Our target is the ParE toxin of the parDE type II toxin-antitoxin system from Betaproteobacteria.

Target sequence: MAISTTDLLQRAIAFHLRKPGAQQPAADLSGPATAGGFDYIVLRNLGGVLAVYHVMTHSRTLKRLRRWPKAVE

Starting antibody Fv, numbered sequentially along each chain: VH: QVQLVQSGAEVKKPGSSVKVSCKASGGDYSNAGISWVRQAPGQGLEYLGWIYLNFDLKKYNEKFKGRVTITADKSTSTAYMELSSLRSEDTAVYYCARTSYRKKNGGAFAYWGQGTMVTVSS VL: DVVMTQSPLSLPVTLGQPASISCRSSQSVTDGDGNTYLYWFQQRPGQSPRRLIYKGSERDSGVPDRFSGSGSGTDFTLKISRVEAEDVGVYYCMQSLQSPYTFGQGTKLEIK

The predicted pose of the binder on its target:
Amino acid sequence: MAISTTDLLQRAIAFHLRKPGAQQPAADLSGPATAGGFDYIVLRNLGGVLAVYHVMTHSRTLKRLRRWPKAVE
Amino acid sequence: QVQLVQSGAEVKKPGSSVKVSCKASGGDYSNAGISWVRQAPGQGLEYLGWIYLNFDLKKYNEKFKGRVTITADKSTSTAYMELSSLRSEDTAVYYCARTSYRKKNGGAFAYWGQGTMVTVSS
Amino acid sequence: DVVMTQSPLSLPVTLGQPASISCRSSQSVTDGDGNTYLYWFQQRPGQSPRRLIYKGSERDSGVPDRFSGSGSGTDFTLKISRVEAEDVGVYYCMQSLQSPYTFGQGTKLEIK
Repeated sequence: MAISTTDLLQRAIAFHLRKPGAQQPAADLSGPATAGGFDYIVLRNLGGVLAVYHVMTHSRTLKRLRRWPKAVE
Repeated sequence: QVQLVQSGAEVKKPGSSVKVSCKASGGDYSNAGISWVRQAPGQGLEYLGWIYLNFDLKKYNEKFKGRVTITADKSTSTAYMELSSLRSEDTAVYYCARTSYRKKNGGAFAYWGQGTMVTVSS
Repeated sequence: DVVMTQSPLSLPVTLGQPASISCRSSQSVTDGDGNTYLYWFQQRPGQSPRRLIYKGSERDSGVPDRFSGSGSGTDFTLKISRVEAEDVGVYYCMQSLQSPYTFGQGTKLEIK
């Protein structure tokens, strides 16, 4: 059973907003991306990318990245 | 080049429903947010809602919640807007528009479809 | 809802002269990070709208440089430095900071 991308995006937003001072993602600018055979959730606002999460292949859990492929931007 | 191509004009009776399609093609990405906007003859623009093409993430203007259903078929990169219980005041050109994720030229309604005239008359 | 108020609603302009359109929002359309969710659209007679300006002041690619946007917070202006015949149409401001996204009433620009 495939985990919903909507659910992954909602989880990413919730996790991101728990950080003190977190910038607000724009819902219509944030979403999935694929690069190099890997899946990501990218949070954005009009200022640019706020956070990128790697979707772990088996667990479908999210790992916040410090660095990410330019292709997802 | 990004293109949004909408279905053809419709003439409907009050109380019926209409479903307008918007096929997205070209550009950097096929997975974009598609918004719906309408314009009654001689009037301004009115926002209906949006959907993210590649998954079921959507938001409606509460004014239309209950009558508007926005859906997408990601296999064909097509968004749909269905308006039910049509009234004469729903007569309008219905547009789809696409959000751009790019930093340059980004944001809402960066690209527009050609419009679909929906006429509601007895 | 954020109310967007444009002025004037009708703008007759002599060819070659400047034009200025005001847009005021009922609340700030700039977020806490300084991003301005304010856009300007042009709708020529019989055509779909076309975006001219995003982020309050950024000109979209392909838009002539005679168009410029300025302002912040709640007060915004679209200026056309020298009006050309092709500029005839209706101009709309819009905000996308808060749902529902809302448009101004439109300003009809005409050559007198």

All the structures and binding effects here are computed predictions, not experimental findings.

## Candidate 1

We begin with light-chain K to N at position 55, in CDR-L2. Predicted affinity is similar to that of the starting design, which remains our incumbent. Asparagine loses lysine's hydrogen bond to the backbone of target L46 but still rests against that residue, so the bond seems dispensable.

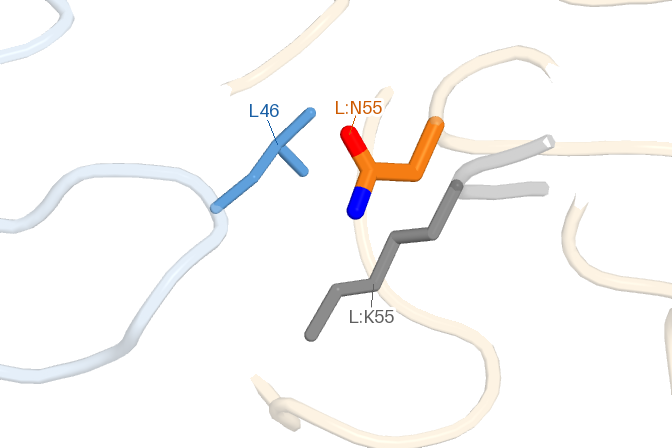
Light-chain K to N at position 55 beside target L46, with the old side chain gray, the new one orange and target residues blue. Throughout, dashed lines are the polar contacts of just the one model drawn; some don't hold up in repeat predictions, and the text doesn't count them.

## Candidate 2

Next come heavy-chain Y to F at position 52 and light-chain Y to I at position 37. This variant shows poorer predicted binding. In the incumbent, heavy-chain Y52 lies against target G31 and P32, while light-chain Y37 touches target A26 and L46 and hydrogen-bonds to the latter's backbone. The variant cannot be placed reliably, so we cannot say which contacts suffer.

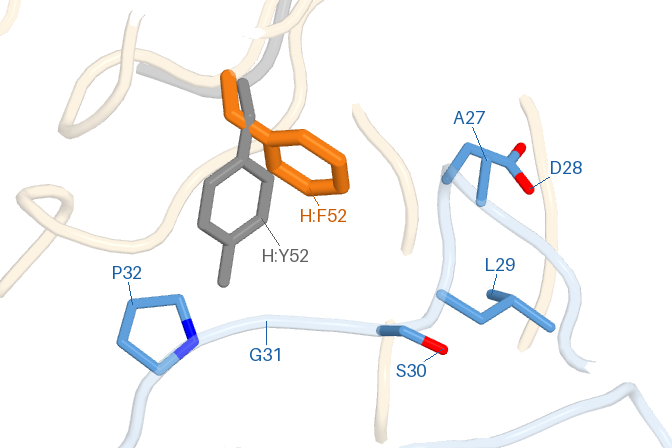
Heavy-chain Y to F at position 52, overlaid on the earlier pose, with target A27 through P32.

## Candidate 3

With heavy-chain W to N at position 50, in CDR-H2, binding is expected to stay about the same. The contact with target D28 disappears, while heavy-chain N31 gains a hydrogen bond to the backbone of target T34, perhaps compensating. We keep the incumbent.

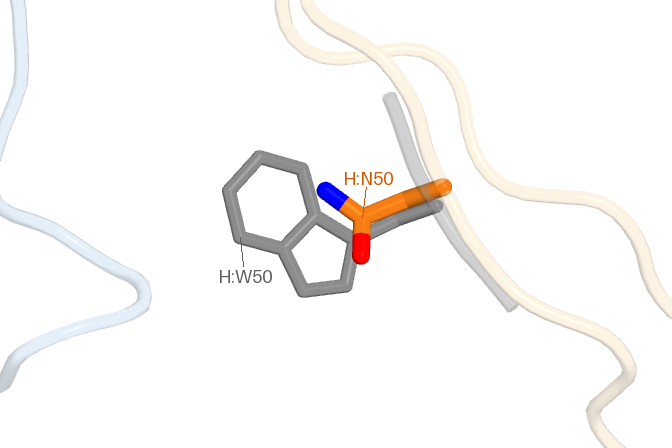
Heavy-chain W to N at position 50, with the old binder overlaid on the new pose.

## Candidate 4

Take heavy-chain G to L at position 107 with light-chain D to S at position 31. Predicted affinity is similar, and neither is kept. Leucine, like glycine, only grazes target L29 and L46, and serine gives up a marginal contact with target N45. The bond from heavy-chain N31 to target T34 appears here too.

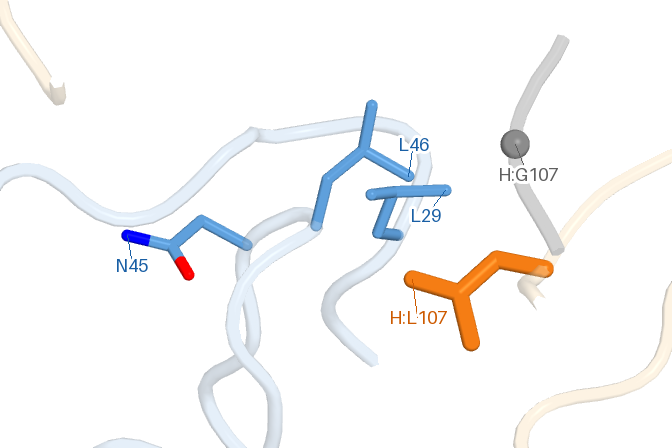
Heavy-chain G to L at position 107, near target L29, N45 and L46.

## Candidate 5

Now two heavy-chain mutations: F to D at position 55 and T to N at position 99. The variant shows essentially unchanged modelled binding, so the incumbent stays. Aspartate trades packing on target P32 for a hydrogen bond to target T5. Asparagine bonds to the target backbone at D28 and leans on L29, while heavy-chain Y52 bonds to the backbone of target P32. These new bonds may only repay the cost of shedding water.

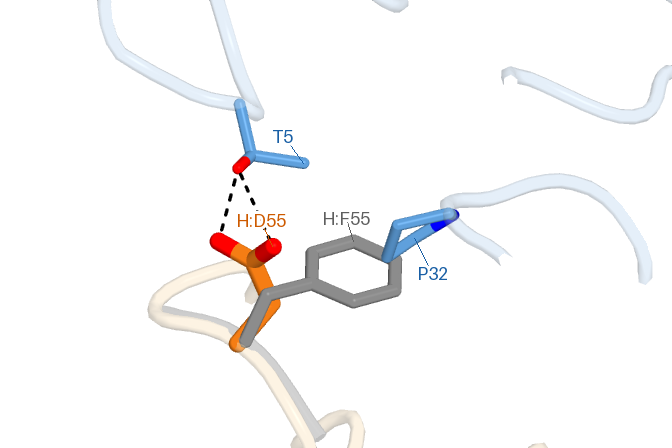
Heavy-chain F to D at position 55, in the new pose, with target T5 and P32.

## Candidate 6

For heavy-chain Y to F at position 101 with light-chain N to Y at position 35, binding is predicted to improve greatly. Both enter the incumbent. Phenylalanine, in CDR-H3, keeps the contacts with target L29 and R44. Tyrosine, in CDR-L1, gives up a hydrogen bond to the backbone of target G47 but spreads across N45, L46 and G47. Broader packing is a plausible reason, though we cannot separate the two mutations.

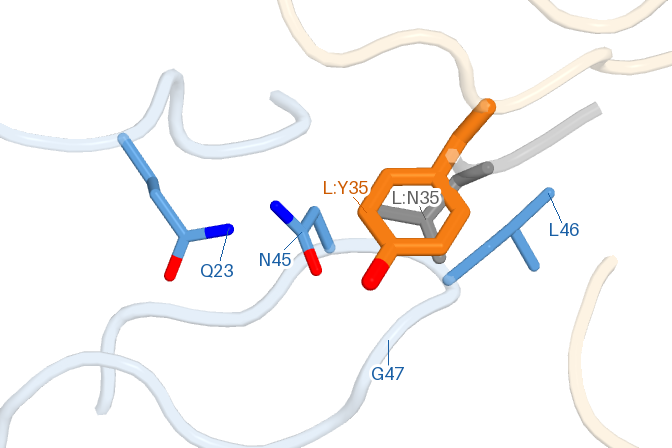
Light-chain N to Y at position 35, with target Q23, N45, L46 and G47.

## Candidate 7

Consider heavy-chain Y to N at position 52, in CDR-H2. Predicted affinity is far lower than the incumbent's. By now the tyrosine hydrogen-bonds to the backbone of target S30 as well as covering G31 and P32. Losing the ring may be the problem, but the variant's placement is too uncertain to tell.

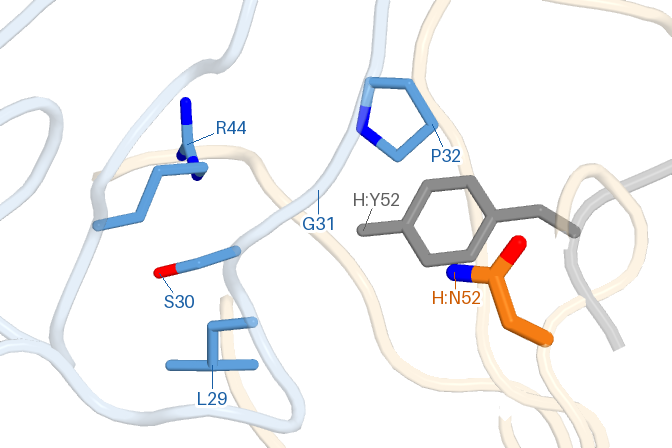
Heavy-chain Y to N at position 52, with target L29 through P32 and R44.

## Candidate 8

The variant with heavy-chain Y to V at position 52 shows much poorer computed binding. Valine still reaches target P32 but loses G31 and the bond to S30. Apparently a small hydrophobic group cannot replace tyrosine's reach.

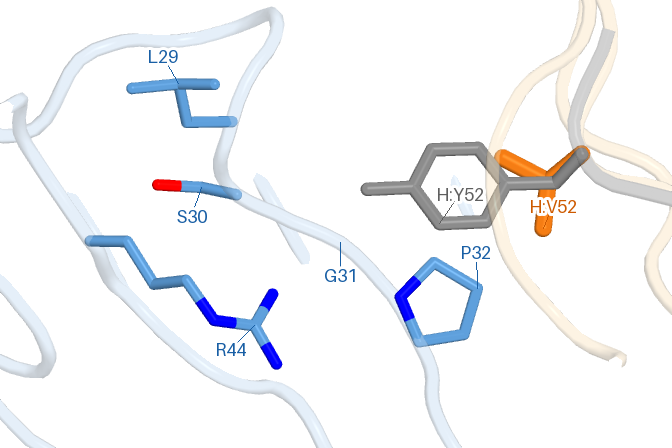
Heavy-chain Y to V at position 52, with target L29 through P32 and R44.

## Candidate 9

With heavy-chain G to I at position 106, in CDR-H3, binding is expected to improve, and this becomes the incumbent. Glycine only brushes target L46, whereas isoleucine settles against both L29 and L46. A branched hydrocarbon probably helps by shielding these leucines from water.

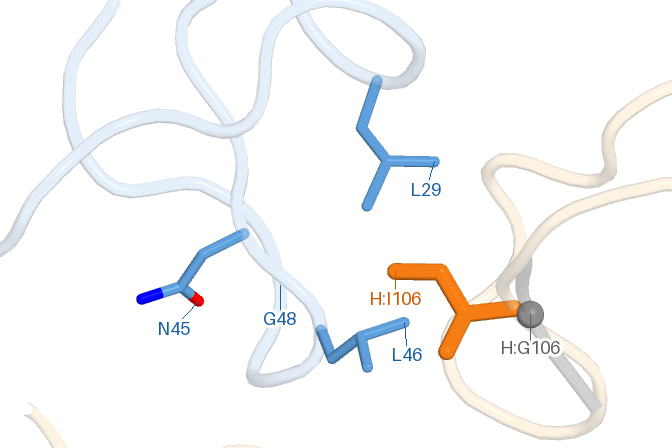
Heavy-chain G to I at position 106, with target L29, N45, L46 and G48.

## Candidate 10

Here are two light-chain mutations, D to T at position 33 and Y to F at position 37. Predicted affinity is lower. Both keep their packing, but threonine loses a hydrogen bond to the backbone of target Q24, and phenylalanine, lacking the hydroxyl, loses one to the backbone of target L46. Either loss could outweigh a new contact between heavy-chain L57 and target P32.

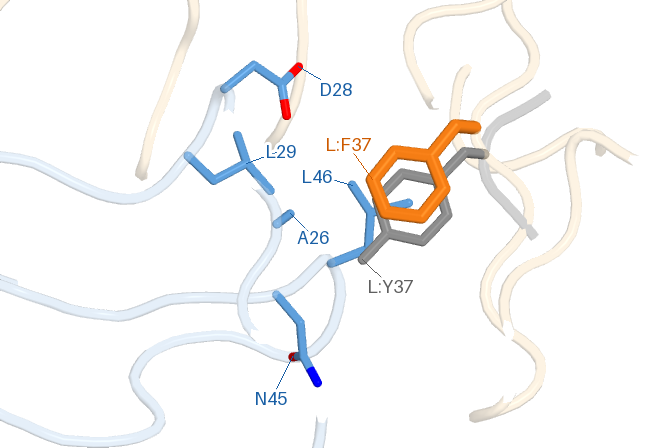
Light-chain Y to F at position 37, with target A26, D28, L29, N45 and L46.

## Candidate 11

Pair heavy-chain G to Q at position 33 with light-chain D to N at position 33. This variant shows far better predicted binding, and we carry both forward. Glutamine reaches from CDR-H1 to hydrogen-bond with the backbone of target D28, where glycine has no lasting contact. Asparagine preserves aspartate's contacts with target Q23 and Q24.

Meanwhile, heavy-chain K59 gains a salt bridge to target D28, and heavy-chain Y52 lets go of target S30 and G31. Fuller engagement of D28 may explain the gain, but removing the light-chain charge could also contribute.

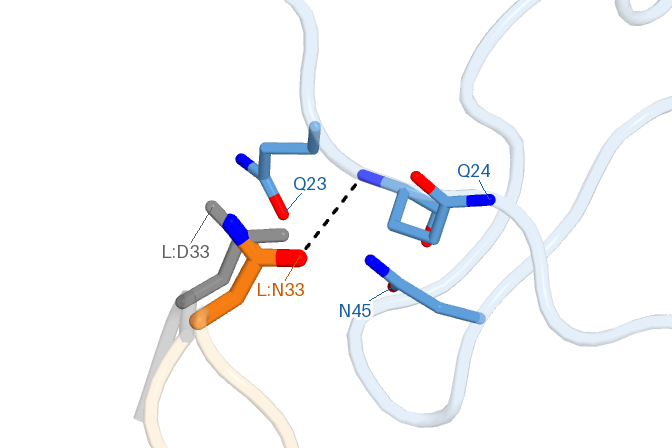
Light-chain D to N at position 33, with target Q23, Q24 and N45.

## Candidate 12

For heavy-chain Y to F at position 52 with light-chain S to D at position 96, modelled binding deteriorates sharply. In the incumbent, the tyrosine rests on target P32 and the serine has no stable target contact. No dependable pose emerges, so the missing hydroxyl and the added charge both remain suspects.

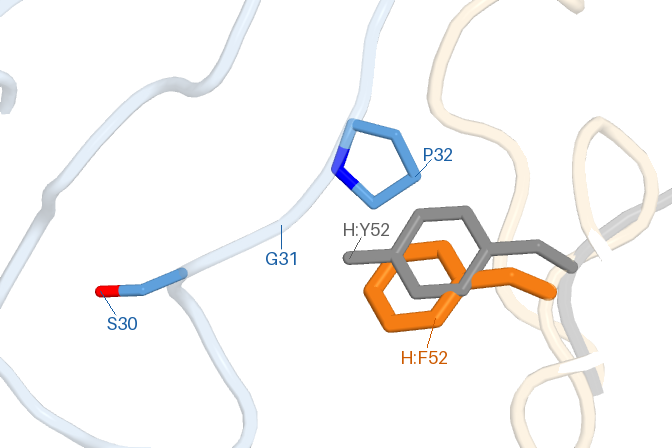
Heavy-chain Y to F at position 52, overlaid on the earlier pose, with target S30, G31 and P32.

## Candidate 13

Next, heavy-chain F to Q at position 101. Against the incumbent, predicted affinity is lower. Glutamine retains target R44 but loses L29, suggesting that this leucine needs a nonpolar partner.

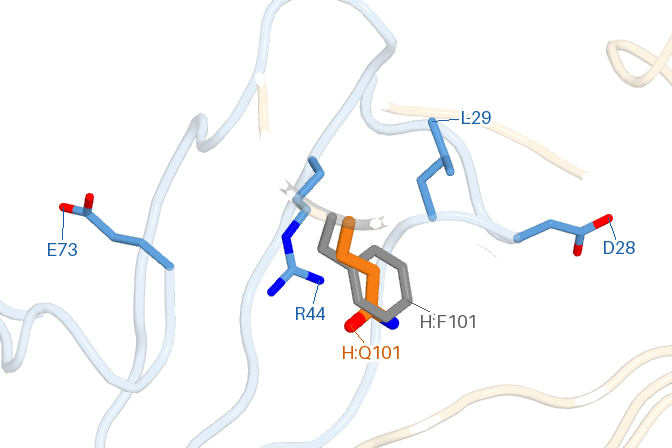
Heavy-chain F to Q at position 101, with target D28, L29, R44 and E73.

## Candidate 14

The variant with heavy-chain F to I at position 55 and D to T at position 56 shows much poorer predicted binding. Phenylalanine spans target P32, A33 and T34; isoleucine, in a different pose, meets target T6 and Q10 and bonds to Q10 through its own backbone. Heavy-chain position 56 stays peripheral, skimming target Q10 instead of T5. The lost aromatic packing may matter, although neither mutation is tested alone.

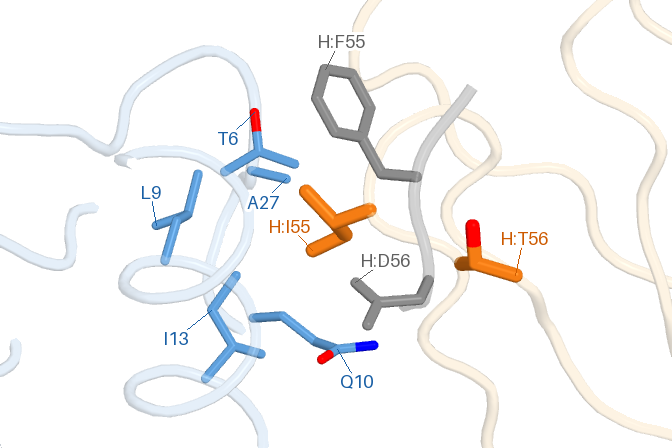
Heavy-chain F to I at position 55 and D to T at position 56, in the new pose, with target T6, L9, Q10, I13 and A27.

## Candidate 15

With heavy-chain L to M at position 57 and light-chain Y to T at position 35, binding is expected to hold roughly steady. The incumbent stays. Methionine keeps target T5 and swaps T6 for L9 along the helix. Threonine keeps target L46 but loses N45 and G47, and light-chain N33 loses its bond to target Q24. The contacts don't explain why this costs so little.

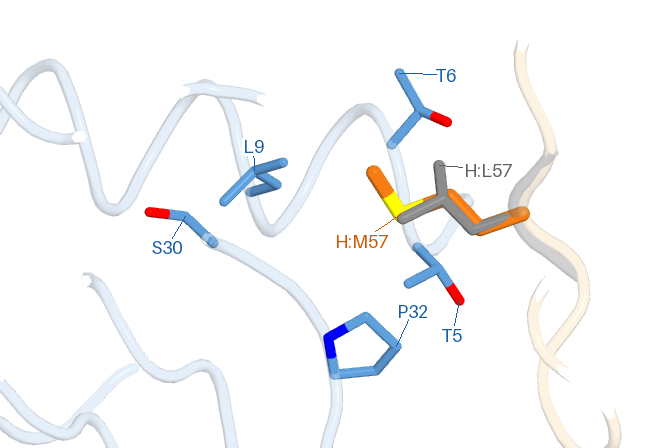
Heavy-chain L to M at position 57, with target T5, T6, L9, S30 and P32.

## Candidate 16

Now heavy-chain T to I at position 99, in CDR-H3. Computed affinity is far lower. A faint contact with target L29 gives way to one with Q24, the pose shifts, and heavy-chain K59 stops packing against target D28. Since asparagine is tolerated here in candidate 5, the trouble may be nonpolar bulk.

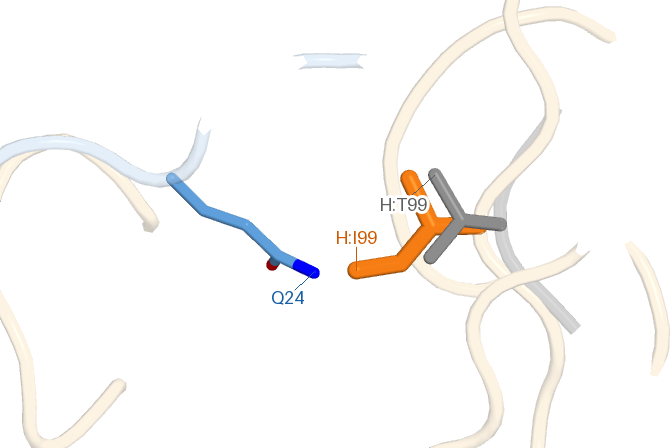
Heavy-chain T to I at position 99, in the new pose, with target Q24.

## Candidate 17

Take light-chain V to L at position 29 and Y to A at position 101. This variant shows far poorer predicted binding. The valine makes no consistent target contact, while the tyrosine, in CDR-L3, lies against target D28 and hydrogen-bonds to it. Losing that pairing is a plausible cause, but with two mutations and no trustworthy pose, it remains an inference.

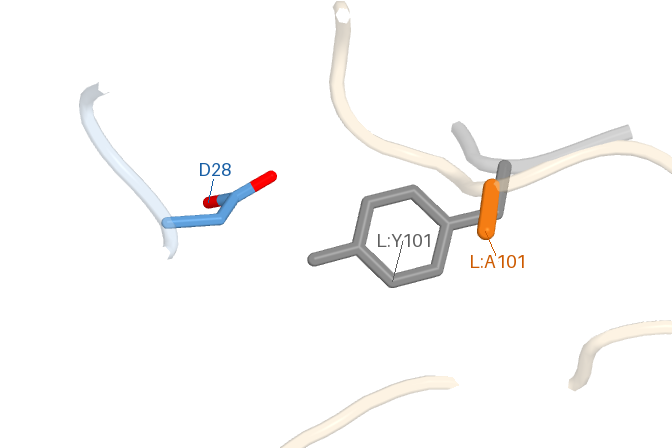
Light-chain Y to A at position 101, overlaid on the earlier pose, with target D28.

## Candidate 18

For light-chain K to Y at position 55, binding is predicted to deteriorate greatly. Tyrosine retains lysine's contacts with target L46 and adds a hydrogen bond to the backbone of G47, so local contacts don't explain the drop. Elsewhere, heavy-chain K59 loses its packing on target D28, which may signal a wider disturbance.

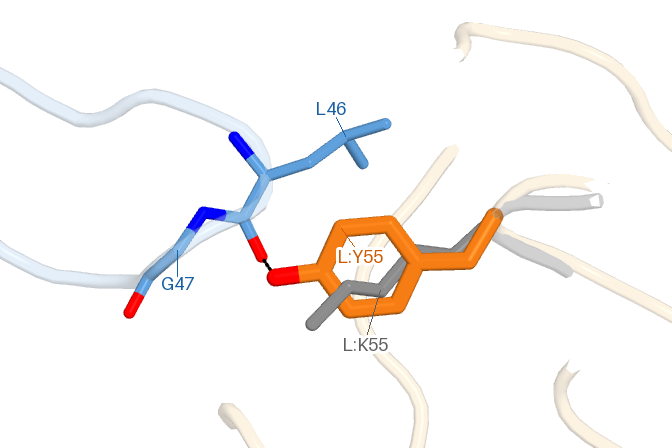
Light-chain K to Y at position 55, with target L46 and G47.

## What this target wants

The best design is candidate 11, which also carries the mutations of candidates 6 and 9. Its predicted binding is far better than the start's, and its interface is modelled with confidence.

Its sequence: VH: QVQLVQSGAEVKKPGSSVKVSCKASGGDYSNAQISWVRQAPGQGLEYLGWIYLNFDLKKYNEKFKGRVTITADKSTSTAYMELSSLRSEDTAVYYCARTSFRKKNIGAFAYWGQGTMVTVSS VL: DVVMTQSPLSLPVTLGQPASISCRSSQSVTDGNGYTYLYWFQQRPGQSPRRLIYKGSERDSGVPDRFSGSGSGTDFTLKISRVEAEDVGVYYCMQSLQSPYTFGQGTKLEIK

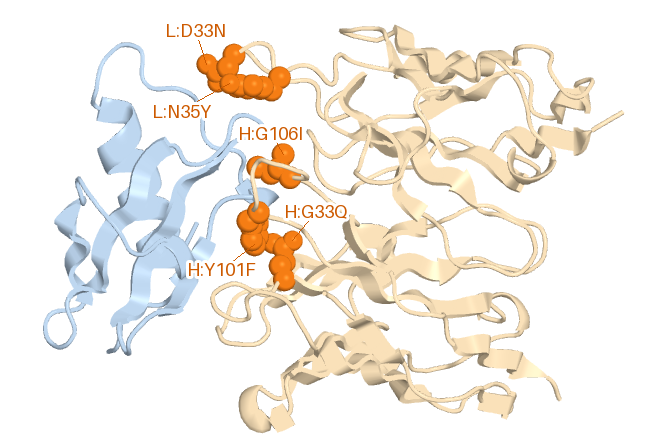
The whole final complex, with the target pale blue, the binder pale orange and side chains that differ from the start as orange spheres.

Around target D28, the predictions favor polar and aromatic partners: heavy-chain Q33 for its backbone, heavy-chain K59 for its charge, and light-chain Y101 alongside. For target L29 and L46, they favor the hydrophobic heavy-chain F101 and I106. Light-chain Y35, Y37 and K55 also surround L46, while light-chain N33 bonds to the backbone of target Q24. Along the target strand from P32 to T34, they favor the rings of heavy-chain Y52 and F55.

Heavy-chain positions 50, 57 and 107 appear more forgiving. The predictions argue against replacing heavy-chain Y52, putting glutamine at heavy-chain position 101 or isoleucine at 99, or placing a bulky ring at light-chain position 55, even when it brings an extra hydrogen bond.